# Side-chain requirements of a minibinder for an acyl-CoA thioesterase

The target is an acyl-CoA thioesterase from Alphaproteobacteria, a member of an enzyme class that hydrolyses the thioester bond of acyl-CoA. Its site comprises an exposed β-strand edge, an adjoining helix and nearby loops.

Target sequence: MDGAVKRQPSRADFRFFLSHRVRYVELDTQGIVFNAHYLTWYDEAVSDYIRAAGWAYQDEVKASGADFHVVRGLVEYKVAIGRKAEIEIGARCTRIGRSSVTFQPAVFPAGGDTLLATGEIVWVLTDQATRRPIPVPDKLRSMLSVFEGMDFSAAP

Starting minibinder, 66 residues: GPRLRIDAFGIDVLLELTPDGGYRVLDARASDRRGNEPDLPEPPRVSATNGRLTRLFVTAYAYPLQ

Predicted structure:
Amino acid sequence: MDGAVKRQPSRADFRFFLSHRVRYVELDTQGIVFNAHYLTWYDEAVSDYIRAAGWAYQDEVKASGADFHVVRGLVEYKVAIGRKAEIEIGARCTRIGRSSVTFQPAVFPAGGDTLLATGEIVWVLTDQATRRPIPVPDKLRSMLSVFEGMDFSAAP
Amino acid sequence: GPRLRIDAFGIDVLLELTPDGGYRVLDARASDRRGNEPDLPEPPRVSATNGRLTRLFVTAYAYPLQ
Repeated sequence: MDGAVKRQPSRADFRFFLSHRVRYVELDTQGIVFNAHYLTWYDEAVSDYIRAAGWAYQDEVKASGADFHVVRGLVEYKVAIGRKAEIEIGARCTRIGRSSVTFQPAVFPAGGDTLLATGEIVWVLTDQATRRPIPVPDKLRSMLSVFEGMDFSAAP
Repeated sequence: GPRLRIDAFGIDVLLELTPDGGYRVLDARASDRRGNEPDLPEPPRVSATNGRLTRLFVTAYAYPLQ
């Protein structure tokens, strides 16, 4: 039970952001963003992130017959987000397993450093015909390694 | 108590606020792109303080897992 403090992501950890202005319809009756919308933001952010990193997503699905499926989603709500907030959803890859890609989303005020929320999204690459997981291609590992300045070249 | 529904990634989670300010999971269902309702690998987990969620964890079923 060693209580090592997990370091929270900071704005400086991210190279990609999706801009979003909170809409009235996203608010609950107390004027706070409804909890379900964070997962939608995360889904959009990681999808945009991988394309911004250079992955030709649709072409790769067509060529390989494999596509990613979300297998895990985590939201950690830190600071309530209110009316008319201008926010940015950062996204980065933190780990690539044999068939999986792990992303860390993080929500900040536009141009600000306060962590409003974070989480984790895990994708698994799955062959559409056989429905089995397949290894993440070396091309994607290399691309994300360059984008993040990390070494994802070896599966754990 | 009041109910909260979260729908993302083909997972539909129904939560109910408890008197102590937490939530309990009333129901969780997955559906895939083909309309099947596969079993969830793990039940959803939530944490809350004073009736506000602090953490939500969900899993989805990916075909087939090794």

All structures and changes in binding described here come from computation, not from measurement. In the starting model, the binder's fifth strand forms backbone hydrogen bonds with target Val71, Gly73, Val75 and Tyr77, while its first strand meets target Phe34, Ala36 and Leu39. Every edit is in the binder, and each variant is built on and compared with the reference, the best design up to that point.

## The paired strand and its surroundings

The p.Leu56Ile and p.Ala60Val variant is expected to bind the target less tightly than the reference. Binder Leu56 and Ala60 originally pair with the backbones of target Val75 and Val71, and Leu56 also rests against target Tyr77. The variant has no reliable bound model. Branching near the backbone may fit poorly here, although neither edit can be singled out.

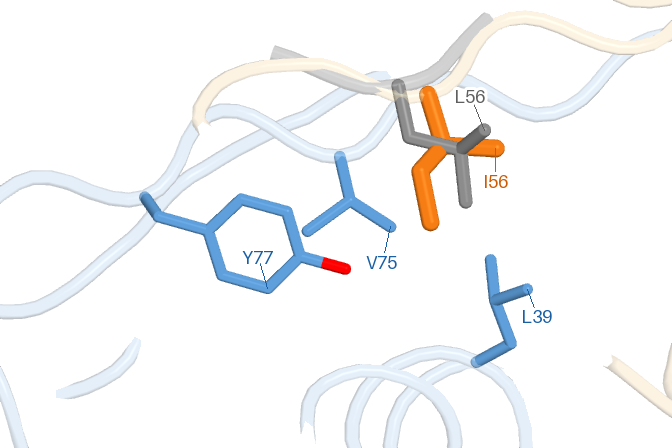
Close-up of p.Leu56Ile, with the old side chain in gray, the new one in orange, and target Leu39, Val75 and Tyr77 in blue. Each close-up shows one of several predicted models, with close polar atoms joined by dashes; the discussion ignores those that don't recur across predictions.

Taken as a pair, p.Leu4Tyr and p.Val58Arg are predicted to make binding far weaker. In the reference, binder Leu4 touches target Phe34, and binder Val58 lies against target Gly73 and pairs with its backbone. The new contacts are uncertain. A long, charged arginine could disturb so close an approach, but the tyrosine may also contribute.

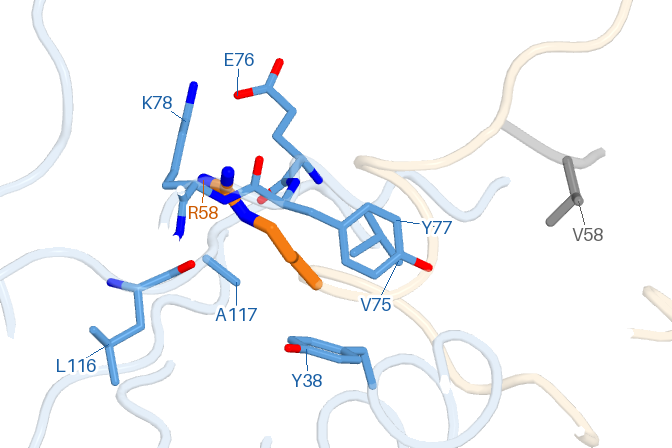
The p.Val58Arg edit, with the variant overlaid on the reference pose and target residues including Val75, Glu76, Tyr77 and Lys78.

As far as predicted binding goes, p.Arg55Trp with p.Pro64Leu is strongly detrimental. Binder Arg55 lies across target Leu74 and Glu76, forming a salt bridge with the latter, whereas binder Pro64 has no lasting contact. The variant cannot be placed with confidence. Losing the charge pair is a plausible cause, though an effect of the loop edit cannot be excluded.

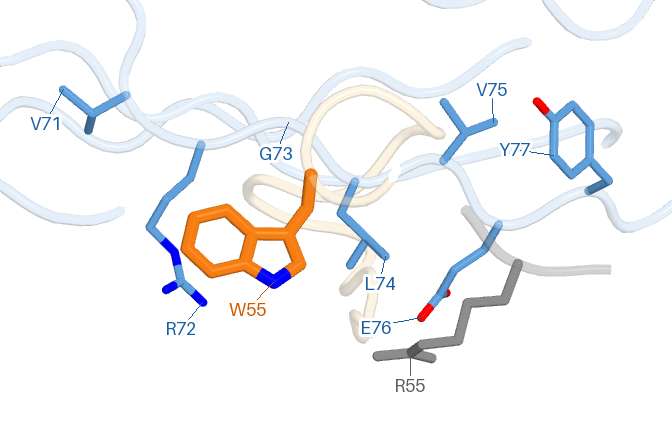
The p.Arg55Trp edit, superposed on the reference pose, beside target Arg72, Leu74 and Glu76.

The edit p.Tyr63Val leaves modelled binding about the same. Binder Tyr63 leans on target Arg131, while the valine meets target Pro133 instead. One peripheral contact apparently substitutes for another, suggesting that this loop position does not need an aromatic ring. The reference keeps its tyrosine.

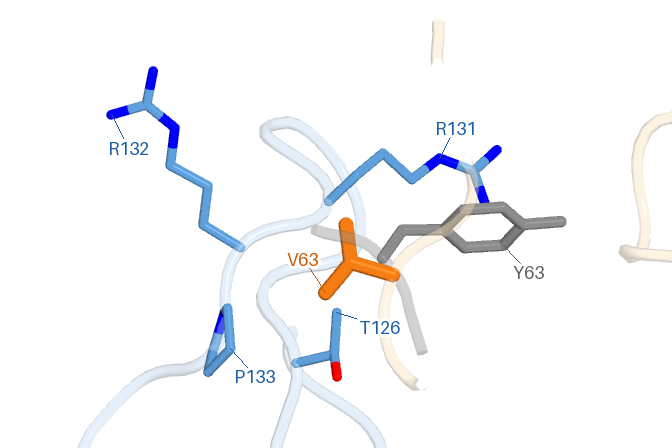
The p.Tyr63Val edit with target Thr126, Arg131, Arg132 and Pro133.

The p.Thr54Val and p.Pro64Gln variant should, by prediction, bind far less tightly than the reference. Binder Thr54 pairs with target Tyr77 through its backbone, which valine could in principle also do, and binder Pro64 has no stable partner. With no dependable model of the new complex, the contacts do not explain the loss.

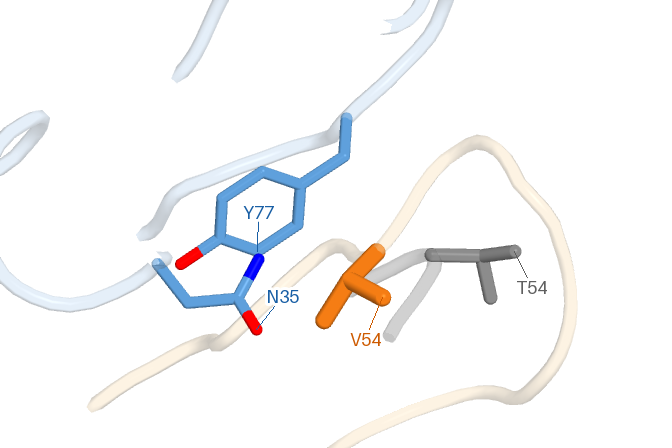
The p.Thr54Val edit, overlaid on the reference pose, with target Asn35 and Tyr77.

Taken alone, p.Leu56Tyr is predicted to weaken binding greatly. The binder's leucine sits against target Tyr77 while its backbone bonds to target Val75. Where the tyrosine would lie is unresolved, but its larger, rigid ring may be hard to accommodate without prising the paired strands apart.

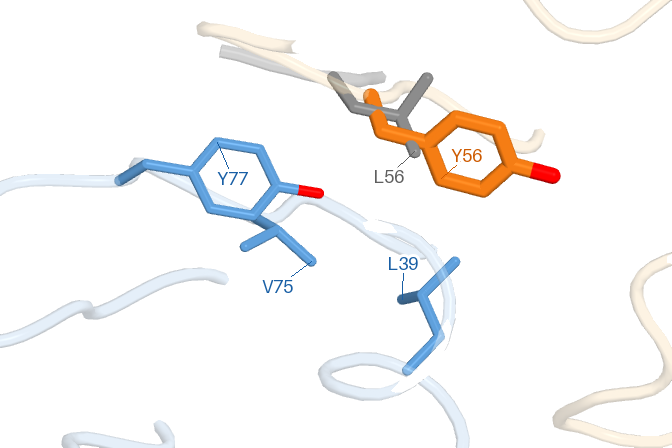
The p.Leu56Tyr edit with target Leu39, Val75 and Tyr77.

## The beginning of the paired strand

For computed binding, the combination of p.Leu53Tyr and p.Leu65Gly is strongly detrimental. Binder Leu53 nestles against target Asn35 and Tyr77, while binder Leu65 makes no persistent contact. No trustworthy arrangement emerges for the variant. Crowding at position 53 is one possible reason, and added loop flexibility from the glycine is another.

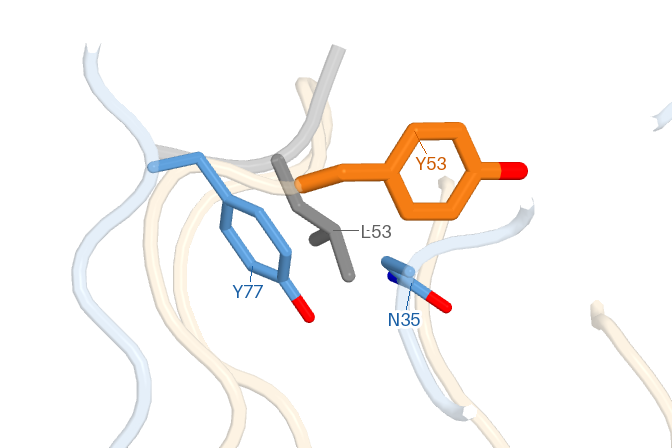
The p.Leu53Tyr edit with target Asn35 and Tyr77.

The single edit p.Leu53Trp makes predicted binding far worse. It replaces the same leucine beside target Asn35 and Tyr77, and again the bound geometry is uncertain. With no accompanying edit, this result supports the inference that binder position 53 has too little room for a large aromatic group.

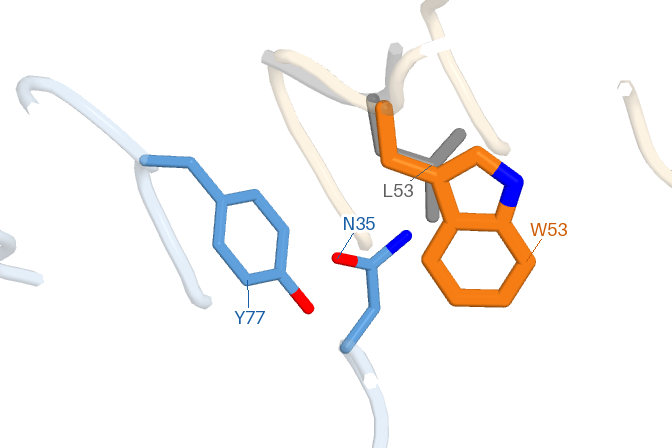
The p.Leu53Trp edit with target Asn35 and Tyr77.

The p.Arg52Pro variant is expected to bind far less tightly than the reference. Binder Arg52 only grazes target Ala80, so that contact hardly accounts for the effect, and the variant yields no reliable complex. Proline lacks an amide hydrogen and restricts the backbone, so it may distort the start of the pairing strand.

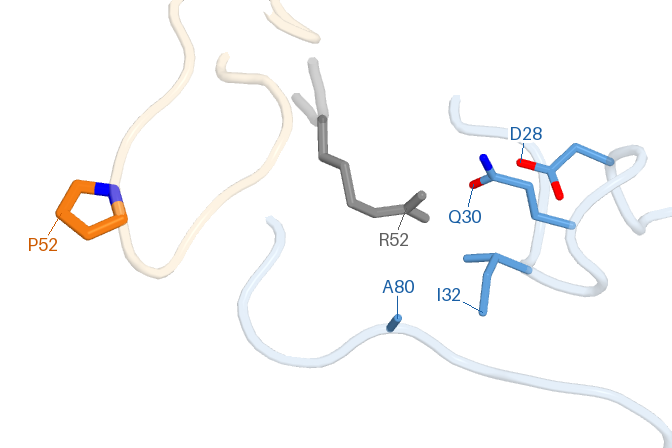
The p.Arg52Pro edit, superposed on the reference pose, with target Asp28, Gln30, Ile32 and Ala80.

## Where the target's helix meets its sheet

Taken together, p.Phe9Ala and p.Phe57Glu are predicted to give far tighter binding, and this variant becomes the reference. Binder Phe9 contacts target Leu39, Asp43, Val70 and Ile121, of which alanine retains only Leu39. Binder Glu57 preserves the phenylalanine's contacts with target Arg72 and Leu74 and adds a salt bridge to that arginine. Elsewhere, binder Asp32 reaches target His69, and binder Arg55 comes near the similarly charged target Arg72.

The glutamate plausibly helps by offsetting this local positive charge, while alanine may relieve crowding against the helix. Their contributions cannot be separated.

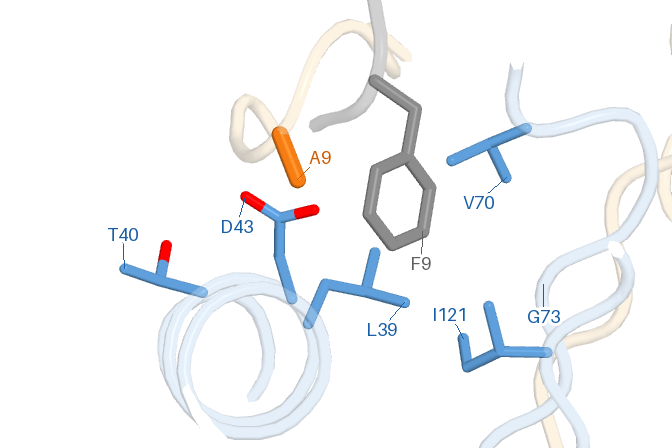
The p.Phe9Ala edit with target residues including Leu39, Asp43, Val70 and Ile121.

In terms of predicted binding, p.Arg34Tyr with p.Leu56Ala is detrimental. Binder Arg34 only brushes target Gln128, whereas the tyrosine contacts target Asp67, His69 and Gln128 and hydrogen-bonds to Asp67. Binder Ala56 keeps the backbone bond to target Val75. The loss of leucine's hydrophobic bulk may outweigh the added contacts, although the tyrosine could carry its own cost.

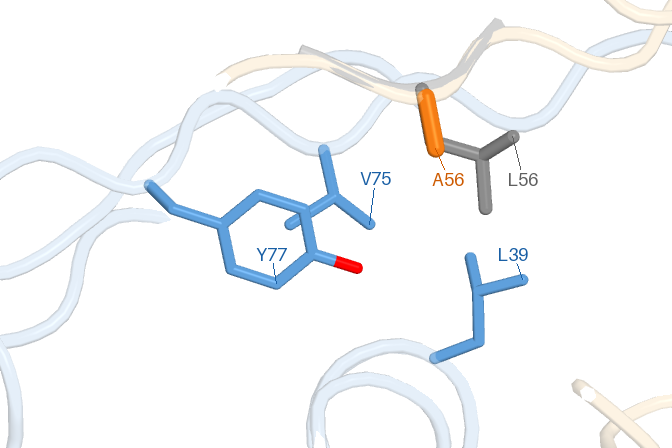
The p.Leu56Ala edit with target Leu39, Val75 and Tyr77.

The edit p.Ala9Ser makes the design a worse binder in the prediction. Serine maintains alanine's contact with target Leu39 and adds a hydrogen bond to that residue's backbone. The bond may not repay the cost of stripping water from a hydroxyl beside a hydrophobic side chain.

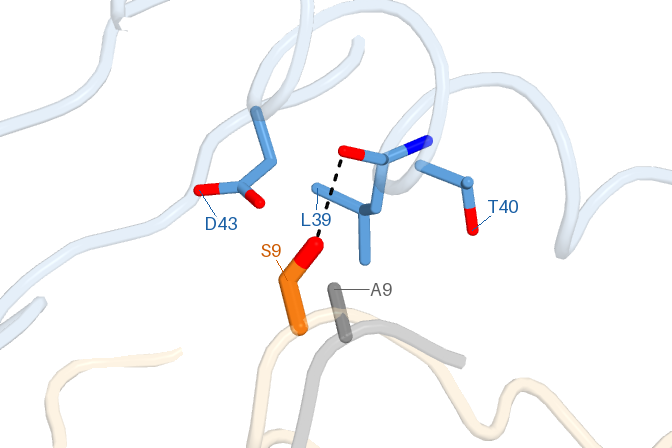
The p.Ala9Ser edit with target Leu39, Thr40 and Asp43.

## The binder's C-terminal loop

The p.Tyr61Ala variant is expected to bind more tightly than the reference, and the edit is carried forward. Binder Tyr61 has no sustained contact with the target, and alanine only skims target Val71. So faint a contact explains little. Removing the ring may instead let the end of the neighbouring strand settle more easily.

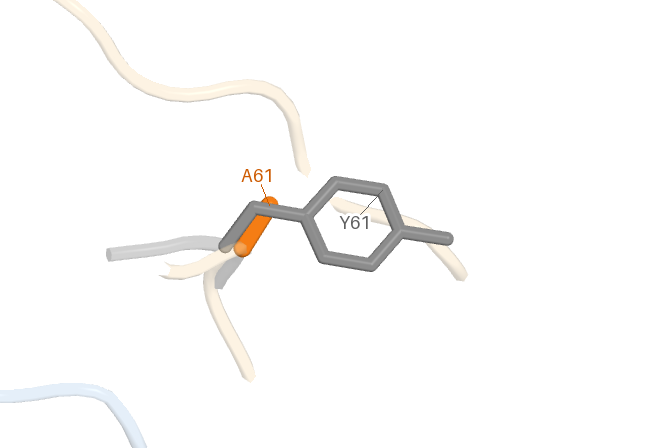
The p.Tyr61Ala edit, with no target residue near enough to be drawn.

On its own, p.Tyr63His may well leave predicted binding as tight as that of the reference. Binder Tyr63 now lies against target His69 and Arg131, whereas histidine bonds to the backbone of target Arg131 and touches target Arg132 and Pro133. Binder Ala9 also gains contact with target Asp43, and binder Arg33 gains a hydrogen bond to target Tyr57 and a salt bridge to target Asp67. These changes appear to balance out, and the edit is not retained.

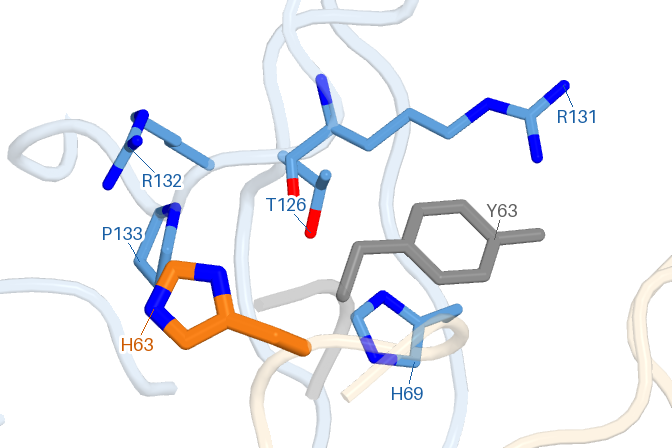
The p.Tyr63His edit with target His69, Thr126, Arg131, Arg132 and Pro133.

## Contacts around target Asn35

As far as modelled binding goes, p.Ile6Met is detrimental. Both side chains touch target Asn35 and Ala36, so the contacts offer no explanation. Isoleucine's preference for strands and its lower flexibility may suit the binder's first strand better.

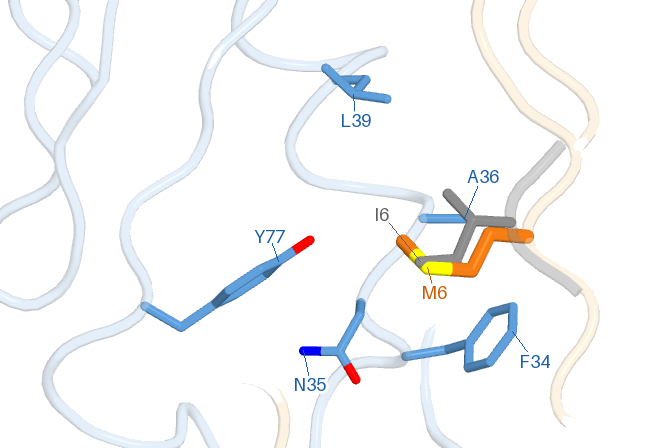
The p.Ile6Met edit with target residues including Phe34, Asn35, Ala36 and Leu39.

The edit p.Leu53Ile makes no appreciable difference to predicted binding, and leucine stays in the reference. Isoleucine preserves the contacts with target Asn35 and Tyr77. Farther away, binder Arg33 gains a salt bridge to target Asp67, while binder Arg34 loses its hydrogen bond to target Gln128 and approaches the positive target Arg131. Tolerance of an equally sized aliphatic residue is consistent with a size limit at binder position 53.

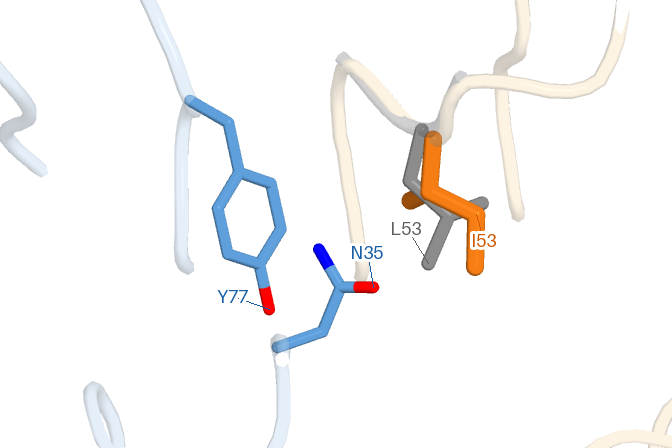
The p.Leu53Ile edit with target Asn35 and Tyr77.

## The binder's central loop

The p.Pro38Leu variant should, by prediction, bind more tightly, and it becomes the reference. Binder Pro38 has no regular partner on the target, whereas leucine rests against target His69. Binder Ala8 shifts from target Ala36 to Leu39 and Thr40, binder Ala9 moves from target Leu39 to Asp43, and binder Leu4 leaves target Phe34. The gain may reflect nonpolar contact with the histidine ring, release of proline's backbone constraint, or this wider readjustment.

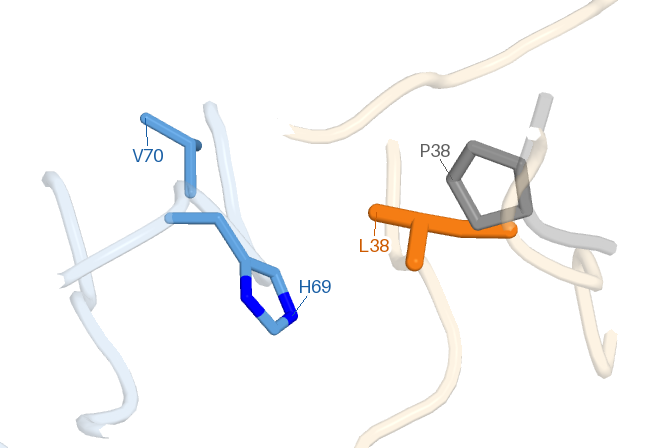
The p.Pro38Leu edit with target His69 and Val70.

## The interface as a whole

The best design of the series carries p.Phe9Ala, p.Pro38Leu, p.Phe57Glu and p.Tyr61Ala. It is predicted to bind far better than the starting design, and its interface is modelled with confidence.

Final sequence: GPRLRIDAAGIDVLLELTPDGGYRVLDARASDRRGNELDLPEPPRVSATNGRLTRLEVTAAAYPLQ

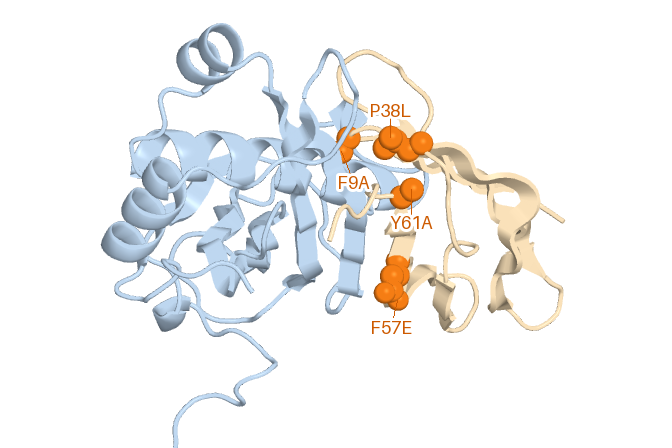
The whole final complex, with the target in pale blue, the binder in pale orange and the side chains that differ from the start as orange spheres.

The predictions favor a binder that extends the target's sheet, with binder Thr54, Leu56, Val58 and Ala60 pairing with the backbones of target Tyr77, Val75, Gly73 and Val71, respectively. Along this strand they favor medium aliphatic side chains, namely leucine or isoleucine at position 53 and leucine at 56. They also favor complementary charges, with binder Arg55 facing target Glu76 and binder Glu57 facing target Arg72, although the evidence for both comes from paired edits.

Around the strand, the preferred binder has isoleucine at position 6 and alanine at 9 against the target's helix, leucine at 38 against target His69, and alanine at 61. Binder position 63 is permissive, accepting tyrosine, valine or histidine.

The clearest things to avoid in the binder are large aromatic residues at positions 53 and 56 and proline at 52, followed by methionine at 6 and serine at 9. Arginine at 58, valine at 54 and replacement of Pro64 are suspect, but none is examined alone. Overall, the predictions favor an undisturbed strand pairing with side chains of suitable size and charge, and they do not consistently reward additional contacts or hydrogen bonds.